Biochemist: The target is a head decoration protein from Fusobacterium: MSNNVKFTNQEKQIFYGNYPLISEALVVKTAVKEGDVIGVDTSGNYGKYDEVTYTTPYAIAYEAGEVDKSCSCILTAYLMESFVLLPETADKKLKLKQELRKISLFLK

The starting antibody Fv, numbered sequentially along each chain, is: VH: QVQLVESGAEVKKPGSSVKVSCKASGGSSGLRRVSWVRQAPGRGLEWMGRFDFILGTTNYAQNFPGRVTITADKSTSTVYMELRSLTSDDTAVYYCAREYYRGRFDVWGQGTMVTVSS VL: AIRMTQSPSTLSASVGDRVTITCRASQTIENDLAWYQQKPGKAPKLLIYDASKLQSGVPSRFSGSGSGTEFTLTISSLQPDDFATYYCQQYYLGPPYTFGQGTRLEIK

Computed backbone of the complex, before any changes:
């Protein structure tokens, strides 16, 4: 798959630069929307990131995923922040962005 | 600015197949996904499926089991929709539409009329 | 599949009227709803996305509201150019996408 698609400034972009795009199909235990942060629980299961069960950020959903179905997820990239569904609370948003940066998901 | 230009109208016999093309023009590479949506005369809109240029994957509506194939040629920015085993119920205008953001069809082709008659 | 039902099927109105078209989903779709305008012989045109957000280039007399299962499209002061058929469309959790059956807005 080509990860080097260029876009004009008149259209919102998913990627802001050329970081190696690594993607993986993940089986999710919760329904997820495009742009959701994917977290991992203590048993290694994937689901929508939250502060209770799927507390370790892992990836960004590239597409929607149904419970117990595979969905394509972005593991590493230079992503536009507007693509990612981040918490509305400023403190939670900042904390999550810092965690994502640790796993090479760079939001701008 | 992205523009989508579809192939010309088709007249087909029942049992045959049709392949409609949709070429992105205007110079910029603003495609992420292209969906196909059809509309029978005097009827509503029916989503058929889509192609994703980033991942090379497809999704299909359940209403066309085994009858639709969507392919693309990345070098020409062209998407193709092939519908097989045509019946008169497949008479419709077939649109391609860009889906950069999930579920937003913000750029549409002009439509391709496919008429199925004996 | 998520069924989308529009009402009314046909609406007669005069230039200058305020008109409202409704759309009901068979299950919650949160705010994942778009509205399209279609004139005879033309492709649909995107008006509203995410239930209430106005697409670039669309006149401000168009507005959308609602969430969950009930949604409305409002035209605050009907213009001659607005006589068309209007469709709602859901995109909850990605494909498959479904459209309402349409509302034809006619001159009275």

Structural biologist: All structures and binding effects here are model predictions, so experiments might show something different.

Biochemist: What does the first step, VL L93->Y in CDR-L3, do?

Structural biologist: It is predicted to improve binding. Leucine only grazes the target, whereas tyrosine lies against target A31, V32 and K33 in a shifted pose, so the ring probably covers this loop better. The mutation enters the parent sequence, on which the next step builds.

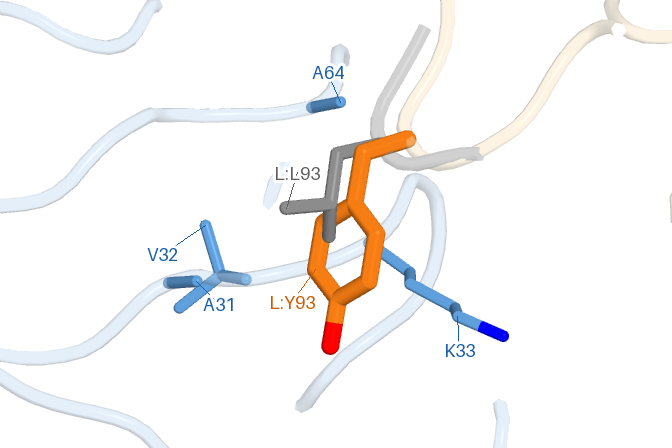
VL L93->Y beside target A31, V32 and K33, with the old side chain gray, the new one orange and target residues blue. Throughout, dashed lines are the polar contacts of just the one model drawn; the text goes by what most predictions agree on, which may be fewer bonds.

Biochemist: What about VH R33->T in CDR-H1 with VH L55->R in CDR-H2?

Structural biologist: The pair scores far below the parent sequence and is dropped. VH R33 normally forms a salt bridge with target E34, and VH L55 rests on target Y62. Disrupting either could be costly, but the variant has no reliable pose to interpret.

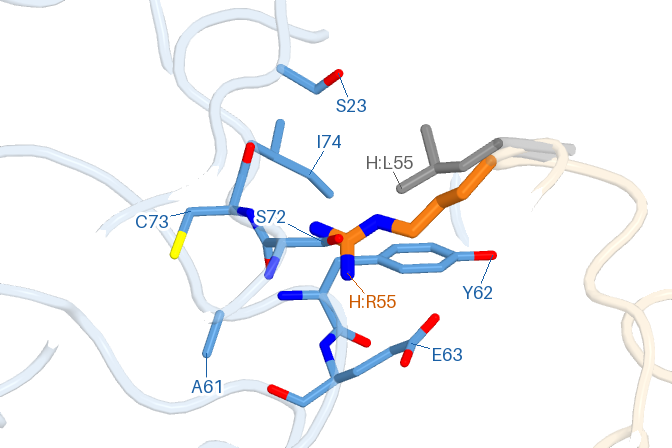
VH L55->R, superimposed on the earlier pose, near target Y62, E63 and S72.

Biochemist: And VL Y93->E?

Structural biologist: Predicted affinity decreases. Glutamate loses the ring's packing and merely brushes target A31 and A64. A carboxylate seems a poor cover for these small nonpolar residues, even with target K33 nearby. Tyrosine stays.

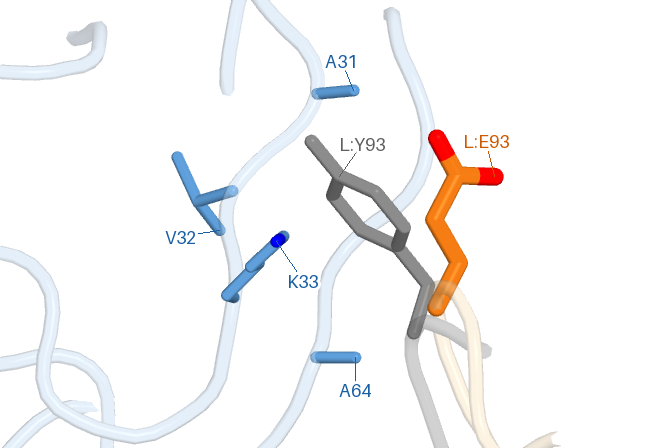
VL Y93->E beside target A31, V32, K33 and A64.

Biochemist: How does VH G30->L in CDR-H1 fare?

Structural biologist: It is predicted to be roughly neutral. Glycine makes no lasting contact and leucine only just reaches target Q13, so presumably little extra surface is buried. It is not kept.

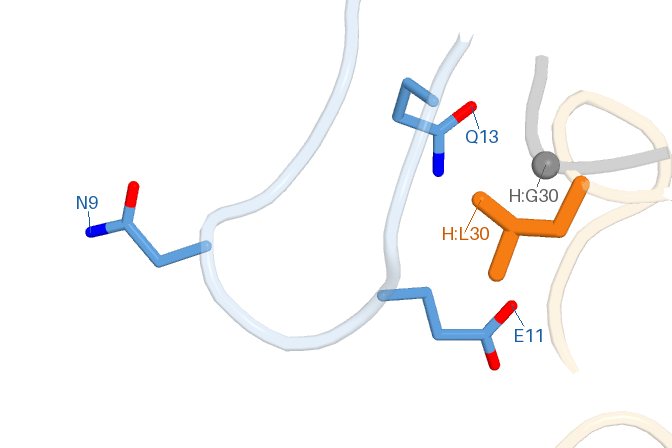
VH G30->L near target N9, E11 and Q13.

Biochemist: What happens with VH G30->S and VH R32->L, both in CDR-H1?

Structural biologist: Predicted affinity increases, and both are kept. Serine skims target Q13. Leucine gives up arginine's salt bridge to target E34 and hydrogen bonds to Y62, but the binder shifts and it packs against target Q13 as well as I14 and Y62. That patch may prefer a nonpolar partner, though this step cannot separate the two mutations.

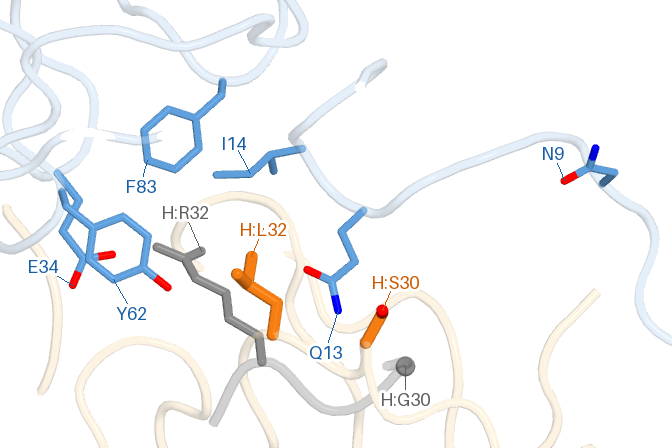
VH R32->L and G30->S near target Q13, I14, E34 and Y62.

Biochemist: And VH D52->I in CDR-H2 with VL Y93->F?

Structural biologist: Together they are predicted to impair binding severely, so neither stays. Isoleucine cannot make the aspartate's hydrogen bond to target Y62, while phenylalanine retains a ring but lacks the hydroxyl. The lost bond is a plausible cause, but no trustworthy pose emerges to support that.

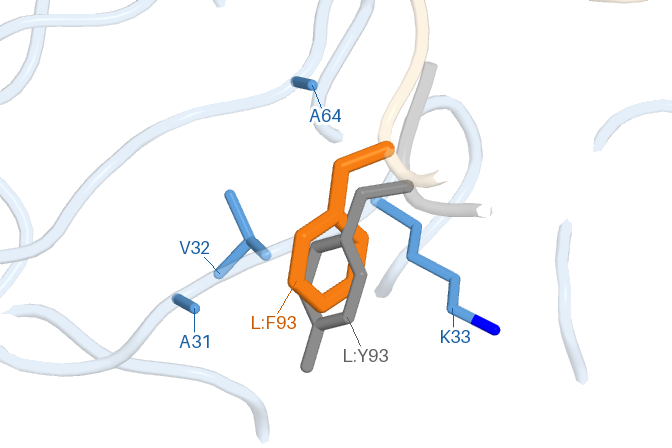
VL Y93->F beside target A31, V32 and K33.

Biochemist: What about VH S28->N in CDR-H1 with VH Y101->F in CDR-H3?

Structural biologist: This scores above the parent sequence, and both mutations carry forward. Asparagine reaches target K12, where serine had no stable contact. Phenylalanine loses tyrosine's hydrogen bond to target S82 but still lies against I14, S82 and F83, and adds Q13. Either gain in packing could be responsible.

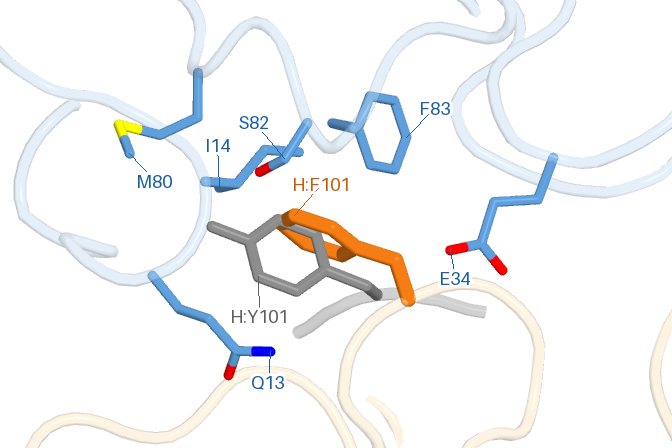
VH Y101->F among target Q13, I14, S82 and F83.

Biochemist: How do VH L32->R and VH L55->F do together?

Structural biologist: Predicted affinity is lower, and both are discarded. Arginine regains the salt bridge to target E34 but loses leucine's packing with E11 and Q13. Phenylalanine stays on target Y62, exchanging V5 for S23 and S72. The pose moves, separating VH N28 from target K12, which may add to the cost.

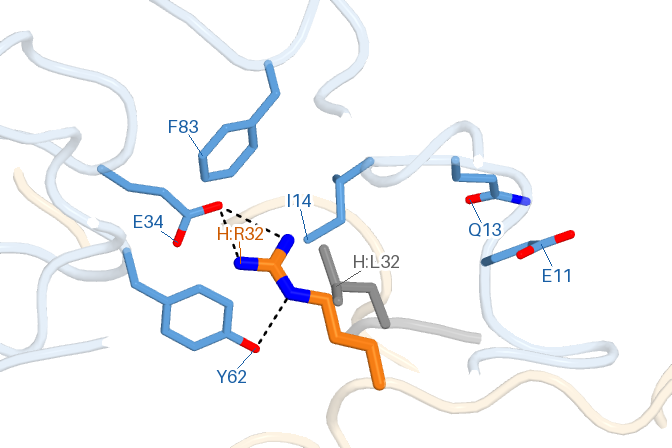
VH L32->R near target E11, Q13, I14, E34 and Y62.

Biochemist: And VH R33->Y with VH L55->F?

Structural biologist: That scores far below the parent sequence, which stands. Tyrosine preserves the hydrogen bond to the target Y62 backbone but cannot form a salt bridge with E34. Phenylalanine again leaves target V5, touching N3, S23, Y62 and S72. Lost charge pairing and added bulk may both contribute.

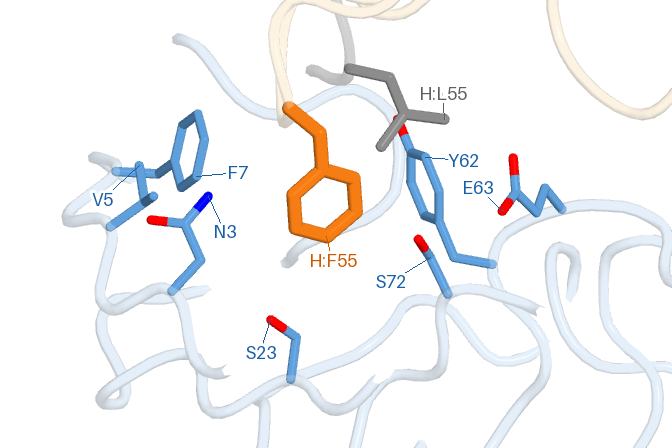
VH L55->F among target N3, V5, S23, Y62 and S72.

Biochemist: What about VH I54->V in CDR-H2 with VH R98->Y in CDR-H3?

Structural biologist: The pair is predicted to be deleterious and is dropped. The smaller valine trades target F7 and E11 for F15. Tyrosine hydrogen-bonds to the target K12 backbone, where arginine only grazed Q13. The binder also shifts, taking VH L32 off target E11 and Y62, and that loss may outweigh the new bond.

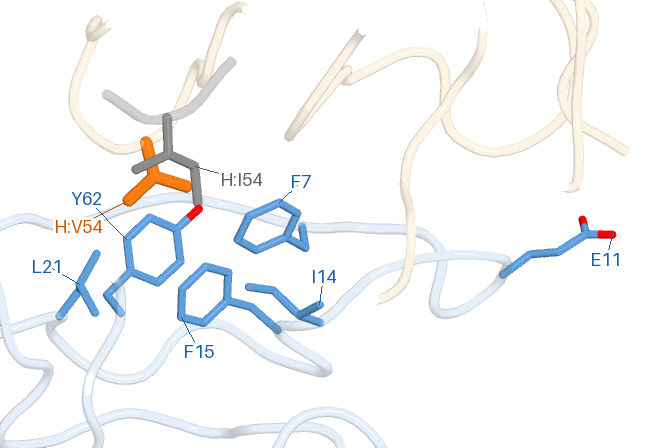
VH I54->V near target F7, E11, F15 and Y62.

Biochemist: What does VH L32->R do alone?

Structural biologist: Predicted affinity decreases sharply, so leucine remains. Arginine pairs with target E34 and hydrogen-bonds to Y62, but leaves E11 and Q13, while neighbouring VH R33 loses its hold on target Y62. The two arginines may compete for the same site.

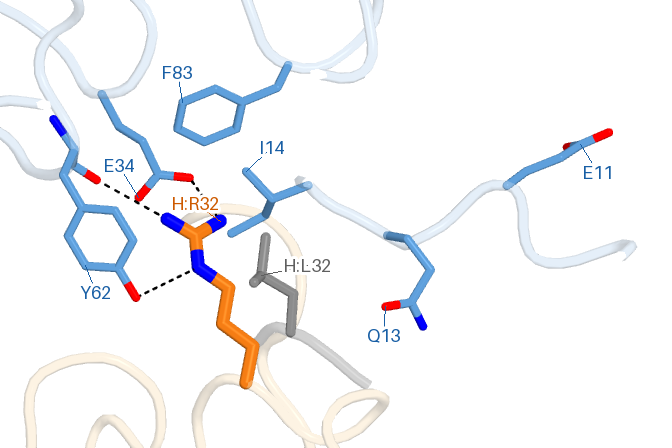
VH L32->R beside target I14, E34, Y62 and F83.

Biochemist: And VL D32->N in CDR-L1 with VL K53->R in CDR-L2?

Structural biologist: They are predicted to impair binding and are not kept. Neutral asparagine loses the aspartate's salt bridge to target K33, and the pose changes. VL position 53 makes no lasting contact either way, so the missing charge is the likelier cause.

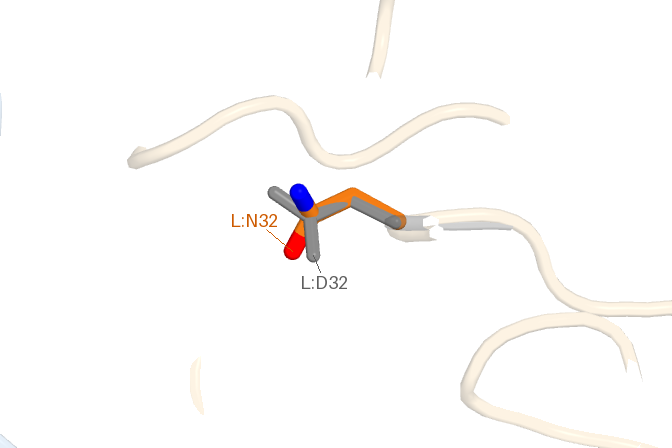
VL D32->N, with the old binder superimposed on the new pose and no target residue close enough to draw.

Biochemist: How about VH I54->L with VH F101->W?

Structural biologist: Predicted affinity is about unchanged, and the parent sequence stands. In a shifted pose, leucine swaps target F7 for F15. Tryptophan keeps target I14 and F83, trades Q13 and S82 for E34 and Y62, and hydrogen-bonds to the F83 backbone. Gains and losses appear to balance.

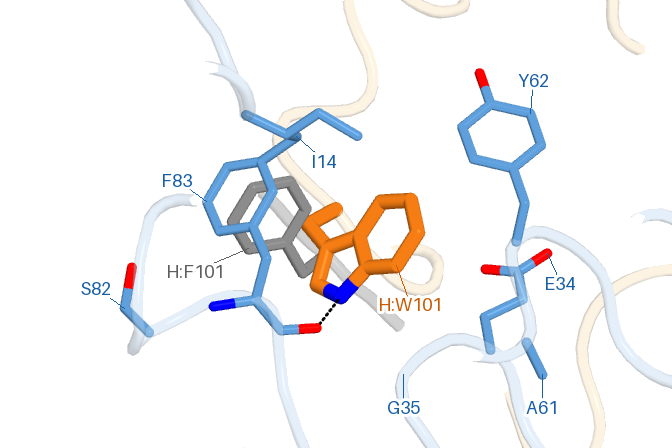
VH F101->W among target I14, E34, Y62 and F83.

Biochemist: What follows from VH L32->S with VL E30->P in CDR-L1?

Structural biologist: Predicted affinity is much lower, and both are dropped. Serine loses all of leucine's packing with target E11, Q13, I14 and Y62, while proline removes a salt bridge to target K33. The binder shifts, probably because two separate anchors are gone.

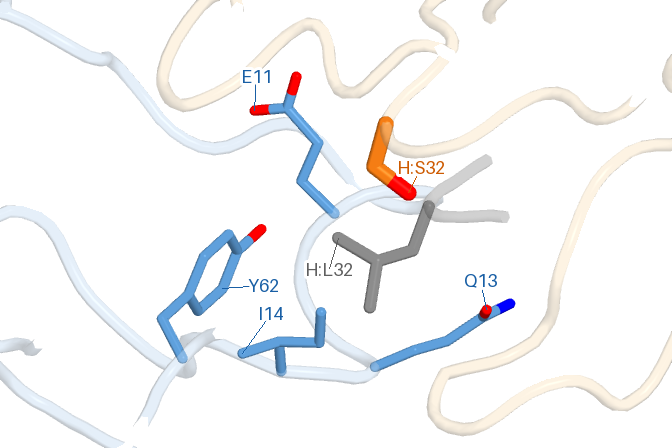
VH L32->S near target E11, Q13, I14 and Y62.

Biochemist: And VH R33->Y alone?

Structural biologist: It scores below the parent sequence, so arginine stays. Tyrosine packs against target E34 and Y62, but a hydrogen bond replaces the salt bridge to E34, and VH L32 slips off target E11 and I14. This suggests that positive charge matters here.

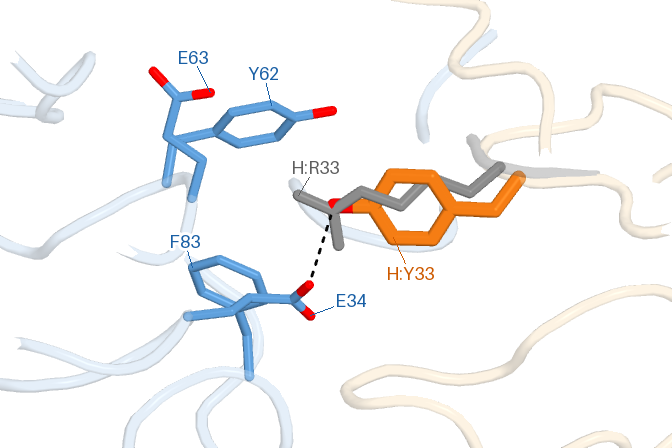
VH R33->Y beside target E34 and Y62.

Biochemist: What about VH N28->T with VL Y93->L?

Structural biologist: This step is predicted to be deleterious and is not kept. Threonine hardly reaches target K12, where asparagine packed. Leucine retains target K33 but loses A31 and V32, consistent with the earlier preference for tyrosine, although either mutation may contribute.

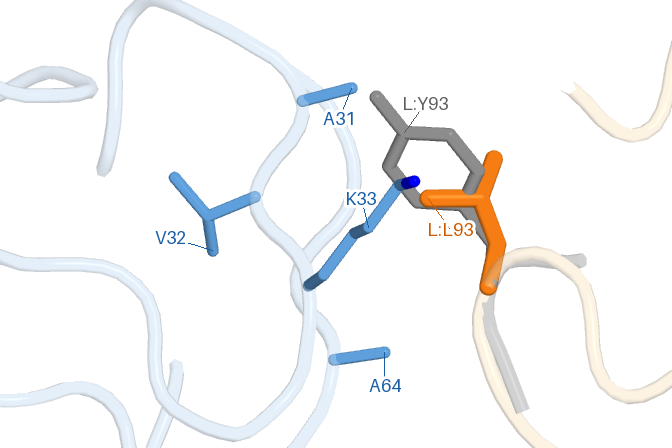
VL Y93->L beside target A31, V32 and K33.

Biochemist: Which design comes out best overall?

Structural biologist: The one carrying VH S28->N, G30->S, R32->L and Y101->F, plus VL L93->Y. It scores far above the start and has a confidently predicted interface.

Its sequence is: VH: QVQLVESGAEVKKPGSSVKVSCKASGGNSSLLRVSWVRQAPGRGLEWMGRFDFILGTTNYAQNFPGRVTITADKSTSTVYMELRSLTSDDTAVYYCAREYFRGRFDVWGQGTMVTVSS VL: AIRMTQSPSTLSASVGDRVTITCRASQTIENDLAWYQQKPGKAPKLLIYDASKLQSGVPSRFSGSGSGTEFTLTISSLQPDDFATYYCQQYYYGPPYTFGQGTRLEIK

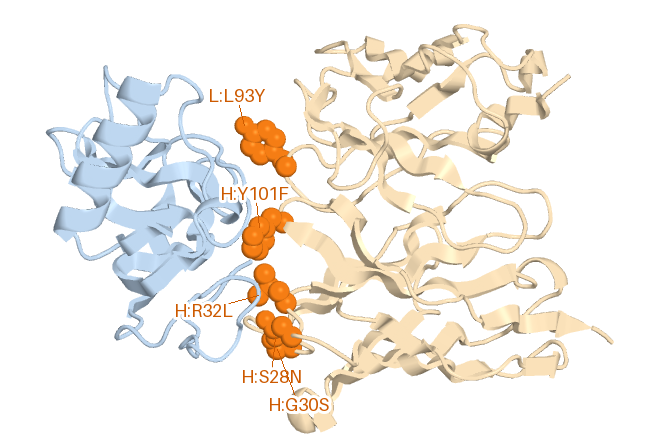
The final complex, with the target pale blue, the binder pale orange and side chains that differ from the start as orange spheres.

Biochemist: So what does this target want from a binder?

Structural biologist: The predictions favor nonpolar packing around target I14 and Y62, flanked by complementary charges. Single mutations support leucine at VH 32, arginine at VH 33 facing target E34, and tyrosine at VL 93 across target A31, V32 and K33.

Paired mutations give less certain support to asparagine at VH 28, a hydrogen-bonding aspartate at VH 52, aliphatic residues at VH 54 and 55, an aromatic ring at VH 101, and acids at VL 30 and 32 facing target K33.

The predictions disfavor arginine at VH 32, leucine or glutamate at VL 93, and removing the existing salt bridges to target K33 and E34. An extra polar bond seems to help little when it displaces neighbouring packing.